User: What surface does this minibinder cover on its target, an S100/CaBP-9k-type calcium-binding protein from teleost fish?

Target: MAEQCSDLEKAIQSLVTNFHSAAGNNSPTLKRDEFKGLLSSQLPNLTKTSASEAGMGEILQQMGVKDGEDISFQHFWNLIQSLATNQHGLLSHEKVSKCAKCVLL

Starting binder: SNMSDAEMDKELAEMIESSERKLENEIENASGLSEKELIEFVEFVTELLAAFMKAGFKPYGVPPRIQRKMRRRARRMKRRMMRRVKRKFN

Computed backbone of the complex, before any changes:
């Protein structure tokens, strides 16, 4: 229990560090291309649909990113929360492994 | 760049409020989930949010006072969401 929470914290720390690193010149926001690169490197299972422009557009819309708007840290959290919701439904429906790390798969 | 304590507090509050609104919607629209499963989901999301906030503001240096406030706000959100889950099943 505690060790699984610690592992989750480390995974989240890595994700957030990579978000900030993807933003050039310590920008608080990412450009669309920078965000696409972040997803490809850190969330590869998600990027199967984001490889198309339509898939990226759907992800940005779910995050609350408006046309022409850069991706903020709050937008990124909205994506993570959505993935947690989807992963939970997948685990309950398909009886896949239930663990604290499944949101990152 | 430095973020003031007030700005950090505002940003954390906004993240928690946004997460709370989204979680309320997920609880209301949940189908096929037991009360226990939904409780576990709420616990997971609130722990994830706490880890995400901690990591996201770490580069700015989070004062212990703000860190304690952040934990208190996350626990309060969790309690509110747990009450909403129980109302759904009562």
């Amino acid at each position: 229990m505690a060790e699984q929470c610690s592992d989750l914290e480390k995974a989240i720390q890595s994700l957030v560090t990579n978000f900030h690193s993807a933003a050039g010149n310590n920008s608080p926001t990412l450009k669309r291309d920078e965000f696409k690169g972040l997803l490809s490197s850190q969330l590869p299972n998600l990027t199967k649909t984001s490889a198309s422009e339509a898939g990226m557009g759907e992800i940005l819309q779910q995050m609350g990113v408006k046309d022409g708007e850069d991706i903020s840290f709050q937008h990124f959290w909205n994506l993570i929360q959505s993935l947690a919701t989807n992963q939970h439904g997948l685990l309950s429906h398909e009886k896949v492994s239930k663990c604290a790390k499944c949101v990152l798969l | 760049s430095n973020m003031s304590d007030a700005e950090m507090d505002k940003e954390l509050a906004e993240m928690i409020e946004s997460s709370e609104r989204k979680l309320e919607n997920e609880i209301e629209n949940a189908s096929g989930l037991s009360e226990k499963e939904l409780i576990e989901f709420v616990e997971f999301v609130t722990e994830l949010l706490a880890a995400f906030m901690k990591a996201g503001f770490k580069p700015y240096g989070v004062p212990p006072r703000i860190q304690r406030k952040m934990r208190r706000r996350a626990r309060r959100m969790k309690r509110r969401m747990m009450r909403r889950v129980k109302r759904k099943f009562n």

Model: Two binder helices cover a largely helical patch, with the target's Ile12, Val16, Phe73, Phe76, Trp77 and Ile80 forming a hydrophobic centre, flanked by His20, Gln81 and Thr85. All structures and effects described here are computed predictions, with no binding measurements behind them.

User: What happens if the binder changes methionine 3 to leucine, glutamate 14 to lysine and lysine 22 to tyrosine?

Model: Of these, only Lys22 has steady contacts, with the target's Asn78, Gln81 and Ser82. The mutant is a predicted gain and becomes the reference for comparison. Leu3 reaches the target's Pro28, Lys14 meets Gln74, and Tyr22 lies against Gln81 and hydrogen-bonds to Thr85. Any of these could contribute.

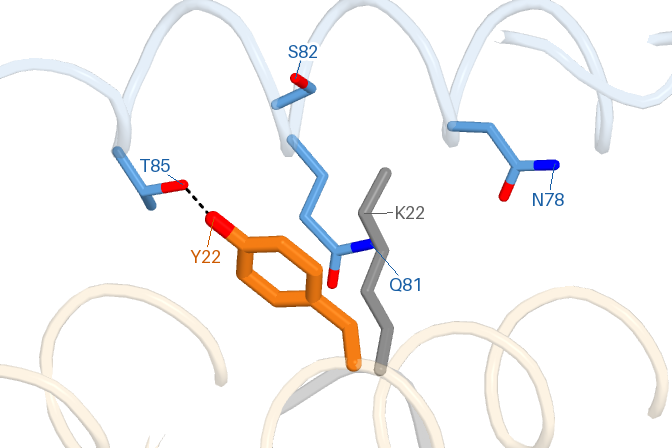
Lysine 22 to tyrosine, with the old side chain gray, the new one orange, and the target's Asn78, Gln81, Ser82 and Thr85 blue. Dashes in these pictures mark polar contacts in a single prediction; a bond that most other predictions lack is treated as absent in the text.

User: And tyrosine 60 to phenylalanine?

Model: The binder's Tyr60 rests against the target's His20. Predicted binding is unchanged, so the reference stays. Phenylalanine keeps that contact, suggesting the hydroxyl adds little here.

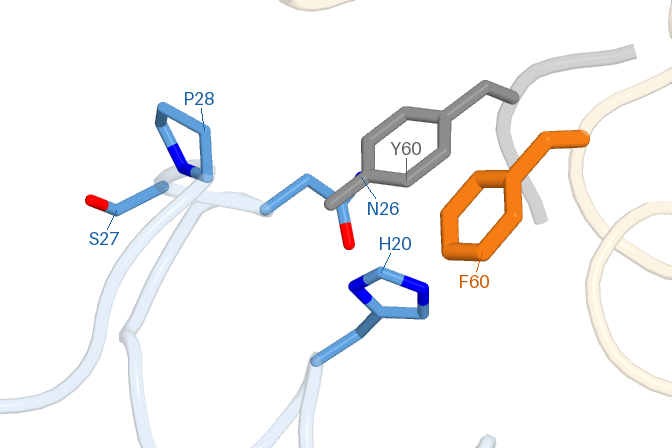
Tyrosine 60 to phenylalanine, with the target's His20, Asn26, Ser27 and Pro28.

User: How about serine 31 to aspartate, valine 45 to asparagine and proline 59 to leucine?

Model: The binder's Ser31 has no lasting contact, Val45 grazes the target's Trp77, Gln81 and Thr85, and Pro59 meets His20. The combination is predicted to be helpful and is carried forward. Asn45 hydrogen-bonds to the target's Gln81 and Thr85, Leu59 adds Val16, and Asp31 stays free. An amide plausibly suits those polar neighbours, and leucine favors a helix more than proline does, but their effects aren't separated.

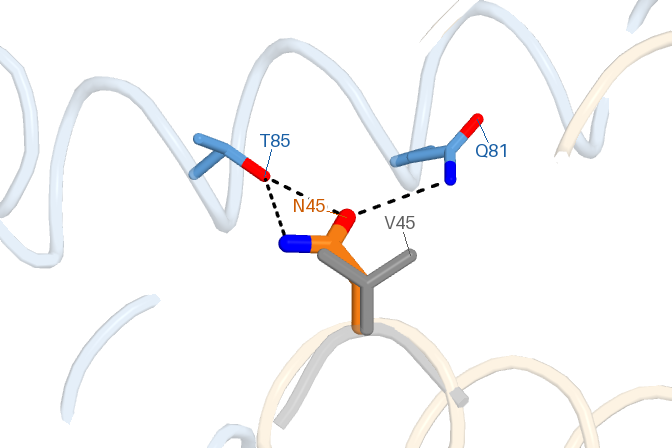
Valine 45 to asparagine, with the target's Gln81 and Thr85.

User: What does glutamate 26 to tyrosine do?

Model: The binder's Glu26 lies against the target's Leu91. Predicted binding is improved, making this the reference. Tyr26 settles on the target's Thr85, perhaps covering it better than a charged side chain could. Elsewhere, the binder's Glu11 gains a hydrogen bond to the target's Gln74 backbone.

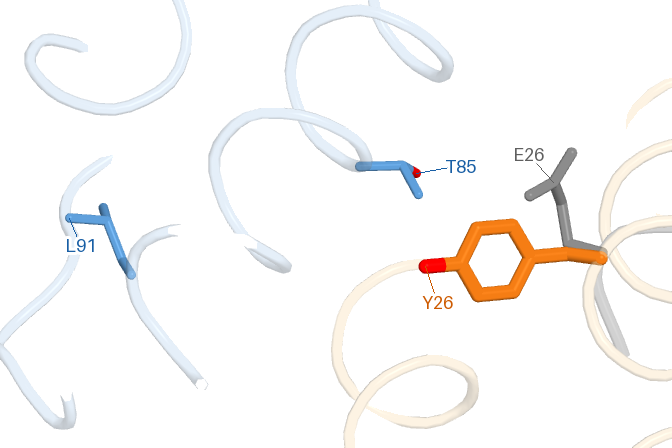
Glutamate 26 to tyrosine, with the target's Thr85 and Leu91.

User: Suppose we combine glutamate 11 to leucine, glutamate 40 to asparagine and glycine 56 to asparagine?

Model: The binder's Glu11 hydrogen-bonds to the target's Ser72 and Gln74 backbone, while Glu40 brushes His88 and Gly56 skims Val16 and Phe73. The result is a large predicted loss, and the mutant is dropped. It cannot be placed reliably on the target, so its contacts are unknown. Leucine cannot make the glutamate's hydrogen bonds, which is one possible cause.

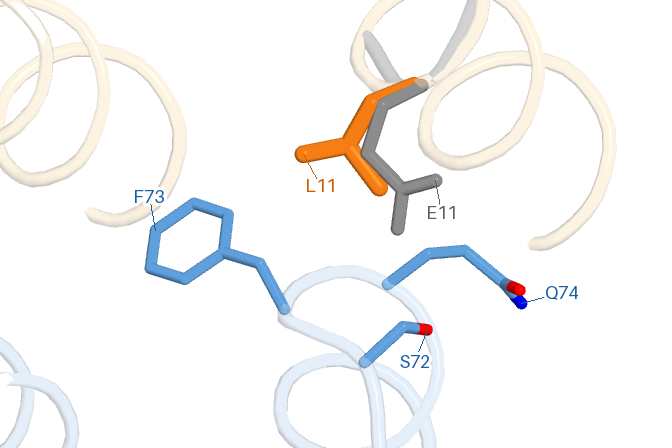
Glutamate 11 to leucine, overlaid on the reference pose, with the target's Ser72, Phe73 and Gln74.

User: What about serine 19 to methionine?

Model: The binder's Ser19 hydrogen-bonds to the target's Trp77. This substitution is predicted to be highly damaging and is left out. Met19 contacts the target's Trp77 and Gln81, but the binder's Glu11 and Ser18 lose their hydrogen bonds to Gln74 and Asn78, respectively. The longer side chain probably crowds the site and disturbs its helix.

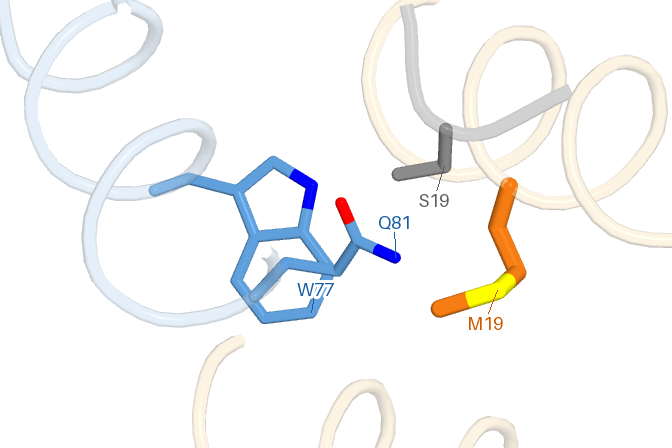
Serine 19 to methionine, with the target's Trp77 and Gln81.

User: How do glutamate 11 to phenylalanine, leucine 23 to isoleucine and tyrosine 26 to glutamine fare?

Model: The binder's Glu11 bonds to the target's Ser72 and Gln74, Tyr26 covers Thr85, and Leu23 has no steady partner. Predicted binding is sharply reduced, and the reference stands. The binder shifts: Phe11 meets the target's Phe73, Gln26 only grazes Leu91, and Ile23 remains unengaged. Losing either the glutamate's bonds or the ring over Thr85 could explain this.

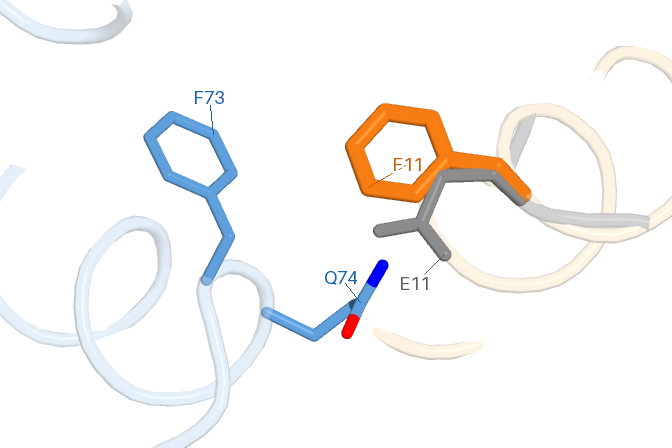
Glutamate 11 to phenylalanine, with the old binder overlaid on the new pose beside the target's Phe73 and Gln74.

User: And glycine 56 to phenylalanine?

Model: The binder's Gly56 makes only glancing contact with the target's Val16 and Phe73. The substitution is predicted to be advantageous and joins the reference. Phe56 sits against the target's Phe73, likely filling hydrophobic space that glycine leaves empty. The binder's Glu11 also gains a hydrogen bond to that residue's backbone, and Tyr60 gains one to the target's His20.

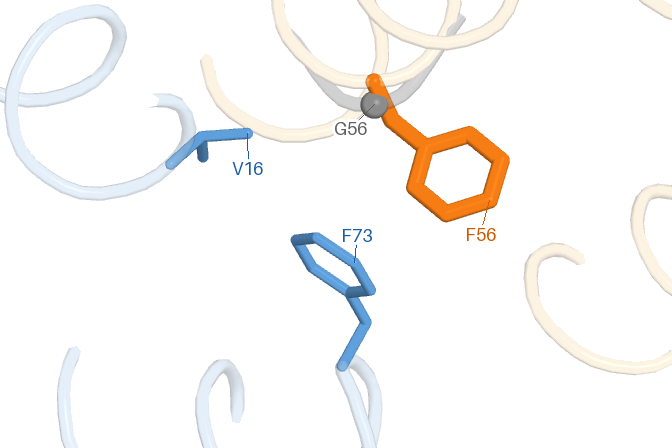
Glycine 56 to phenylalanine, with the target's Val16 and Phe73.

User: What comes of glycine 32 to glutamate, leucine 49 to phenylalanine and tyrosine 60 to phenylalanine?

Model: The binder's Gly32 is an unengaged loop residue, Leu49 touches the target's Trp77, and Tyr60 contacts Phe73 and hydrogen-bonds to His20. Together the substitutions give a predicted gain, and all are kept. Glu32 makes no steady contact, while Phe49 and Phe60 keep their predecessors' partners. The binder's Phe52 now reaches the target's Ile80, and Leu59 reaches Phe73. The centre may fit more snugly, though no one substitution can claim the credit.

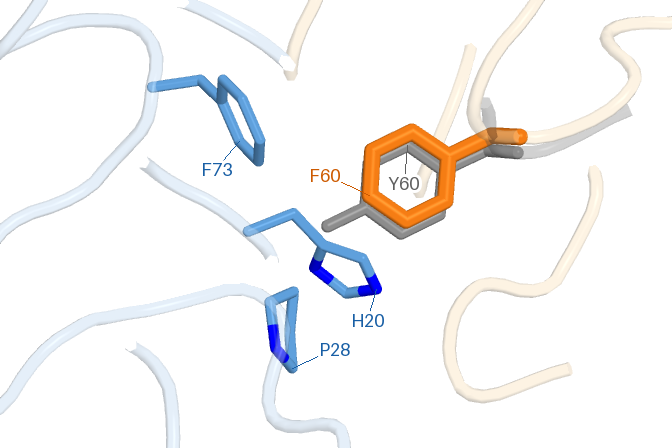
Tyrosine 60 to phenylalanine, with the target's His20, Pro28 and Phe73.

User: What if we take glutamate 11 to leucine, phenylalanine 44 to tyrosine and leucine 48 to glutamate?

Model: The binder's Glu11 bonds to the target's backbone at Phe73 and Gln74, Phe44 touches Ala84, and Leu48 nestles among Leu8, Ile12 and Trp77. This mutant is predicted to be very harmful and is discarded. No dependable binding arrangement emerges. Burying a charge at position 48 is probably costly, and the bonds from position 11 are again sacrificed.

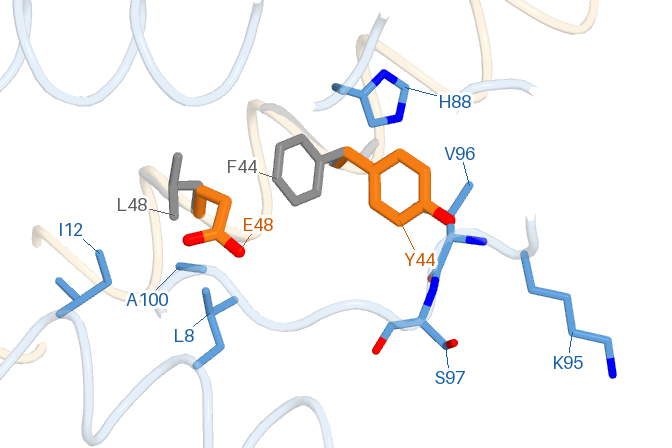
Phenylalanine 44 to tyrosine and leucine 48 to glutamate, overlaid on the reference pose, with target residues including Leu8, Ile12 and His88.

User: How about phenylalanine 41 to methionine, phenylalanine 49 to leucine and alanine 51 to serine?

Model: The binder's Phe41 meets the target's Thr85, Phe49 meets Trp77, and Ala51 faces Glu9 and Ile12. The set is predicted to be tolerated, with no clear benefit, so it isn't adopted. Met41 touches the target's Thr85 and His88, Leu49 holds Trp77, and Ser51 keeps Ile12. Broadly similar sizes probably preserve the fit, and a ring at position 49 appears optional.

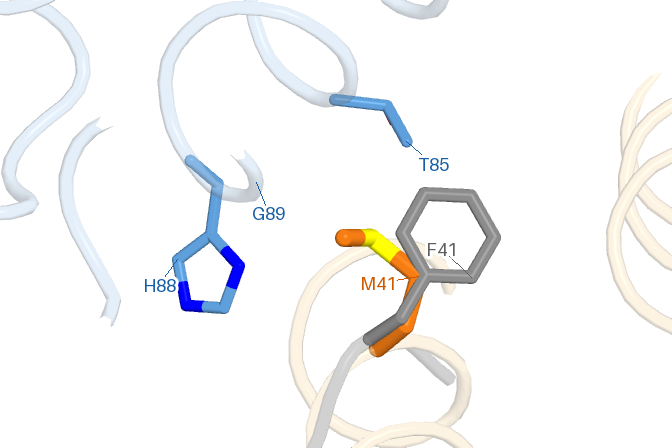
Phenylalanine 41 to methionine, with the target's Thr85, His88 and Gly89.

User: And phenylalanine 49 to methionine, alanine 51 to isoleucine and alanine 55 to leucine?

Model: The binder's Phe49 rests on the target's Trp77, Ala51 on Glu9 and Ile12, and Ala55 on Gln13 and Val16. A large predicted loss rules this mutant out. Met49 keeps the target's Trp77, Ile51 adds Leu8 and Leu55 adds Ile12, but the binder's Phe52 loses Ile12. The bulkier replacements for alanine may prop the helices apart.

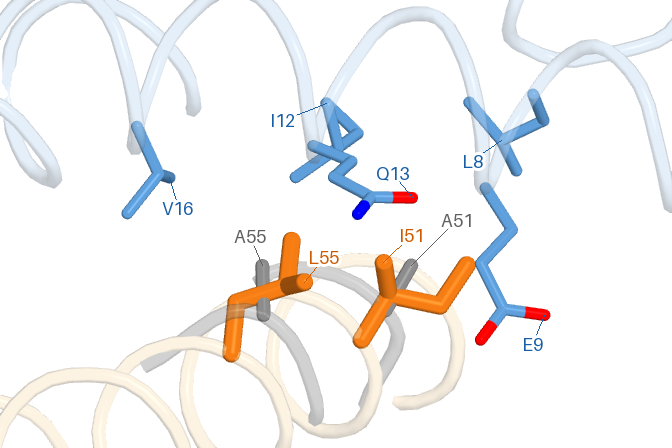
Alanine 55 to leucine and alanine 51 to isoleucine, with the target's Leu8, Glu9, Ile12, Gln13 and Val16.

User: What happens with serine 19 to threonine, alanine 55 to glutamate and phenylalanine 60 to leucine?

Model: The binder's Ser19 bonds to the target's Trp77, Ala55 faces Gln13 and Val16, and Phe60 spans His20 and Phe73. Predicted binding is greatly reduced, so none is kept. Thr19 retains the bond, Glu55 presses against the target's Ile12 and Val16, and Leu60 loses His20. The binder's Glu11 and Phe52 both lose the target's Phe73. Bulk and charge at position 55 are plausible causes, though not isolated.

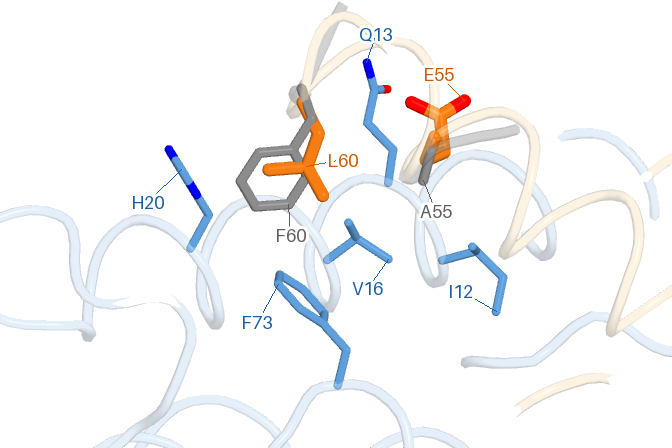
Alanine 55 to glutamate and phenylalanine 60 to leucine, with the target's Ile12, Gln13, Val16, His20 and Phe73.

User: What does tyrosine 22 to alanine do?

Model: The binder's Tyr22 covers the target's Gln81, Ser82 and Thr85, hydrogen-bonding to Thr85. Removing the ring is predicted to be harmless but no advance, so tyrosine stays. Ala22 touches only the target's Gln81, suggesting the other contacts are dispensable. The binder's Ser19 also trades its hydrogen bond to the target's Trp77 for simple contact.

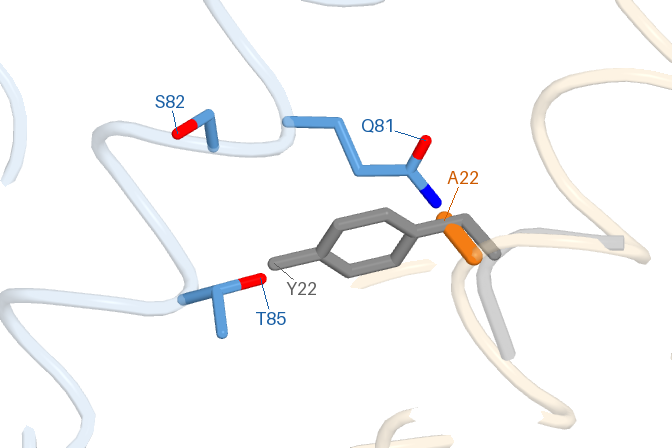
Tyrosine 22 to alanine, with the target's Gln81, Ser82 and Thr85.

User: How do leucine 23 to glutamine, phenylalanine 41 to leucine and phenylalanine 44 to histidine fare?

Model: The binder's Leu23 brushes the target's Gln81, Phe41 lies on Thr85, and Phe44 on Ala84. The mutant is predicted to be severely damaging and is set aside. Its placement is too uncertain for contacts to explain why. Polar replacements at 23 and 44 might weaken the binder's own core or its hydrophobic face.

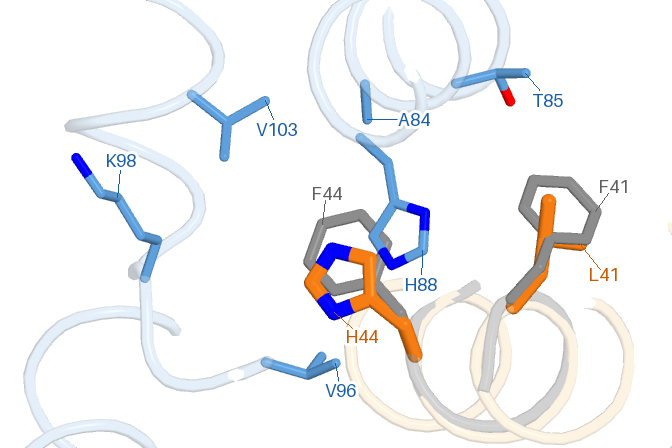
Phenylalanine 44 to histidine and phenylalanine 41 to leucine, overlaid on the reference pose, with target residues including Ala84, Thr85 and His88.

User: And tyrosine 22 to lysine?

Model: The binder's Tyr22 lies across the target's Gln81, Ser82 and Thr85. Restoring lysine brings a predicted loss, so the reference holds. Lys22 contacts the target's Asn78 and Gln81 and bonds to Ser82, while the binder's distant Lys54 loses its salt bridge to the target's Glu9. Since alanine is tolerated, lysine's charge or flexibility seems a likelier problem than the missing ring.

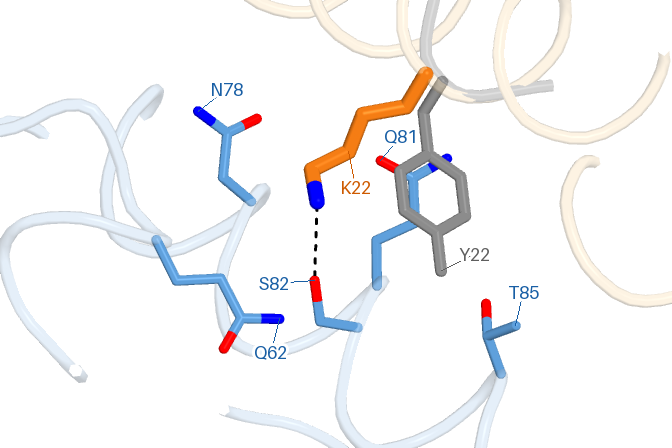
Tyrosine 22 to lysine, with the target's Gln62, Asn78, Gln81, Ser82 and Thr85.

User: What about glutamate 37 to asparagine?

Model: The binder's Glu37 has no consistent partner on the target. Predicted binding is essentially unchanged, and glutamate is retained. Asn37 just skims the target's His88, probably too peripheral a contact to matter.

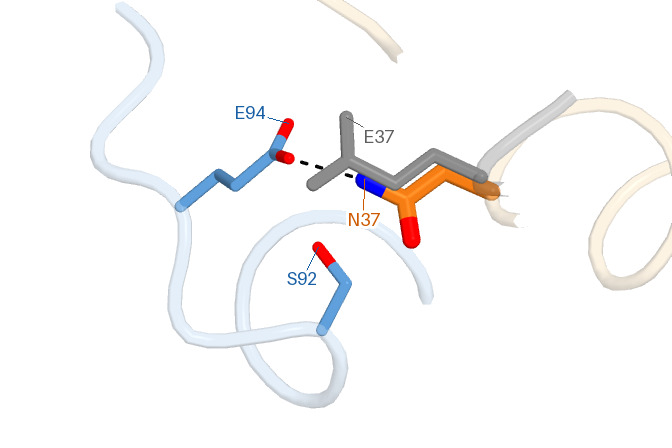
Glutamate 37 to asparagine, with the target's Ser92 and Glu94.

User: Which design comes out best overall?

Model: The reference carrying Leu3, Lys14, Tyr22, Tyr26, Asp31, Glu32, Asn45, Phe49, Phe56, Leu59 and Phe60 has a confidently modelled interface and a large predicted gain over the start.

Its sequence is: SNLSDAEMDKELAKMIESSERYLENYIENADELSEKELIEFVEFNTELFAAFMKAFFKLFGVPPRIQRKMRRRARRMKRRMMRRVKRKFN

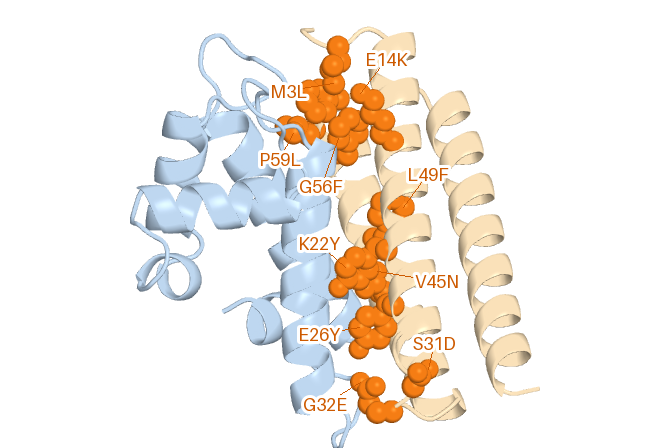
The whole final complex, with the target pale blue, the binder pale orange, and side chains that differ from the start as orange spheres.

User: So what does this target want from a binder?

Model: The predictions favor hydrophobic side chains over the target's Ile12, Phe73 and Trp77. On the binder, that means Leu48, the central Phe52 (never varied), leucine or phenylalanine at 49, and Phe56, supported by Leu59 and a ring at 60 near the target's His20. Around this centre, they favor binder Tyr26 over the target's Thr85, Asn45 bonding to Gln81, and Glu11 bonding to the backbone at Phe73 and Gln74. Binder positions 19, 51 and 55 appear to need small side chains.

The clearest things to avoid in the binder are methionine at 19 and lysine at 22. Replacing Glu11, placing a charge at 48, enlarging 51 or 55 much beyond alanine or serine, and making 44 more polar also look unfavorable, although that evidence comes only from combined substitutions.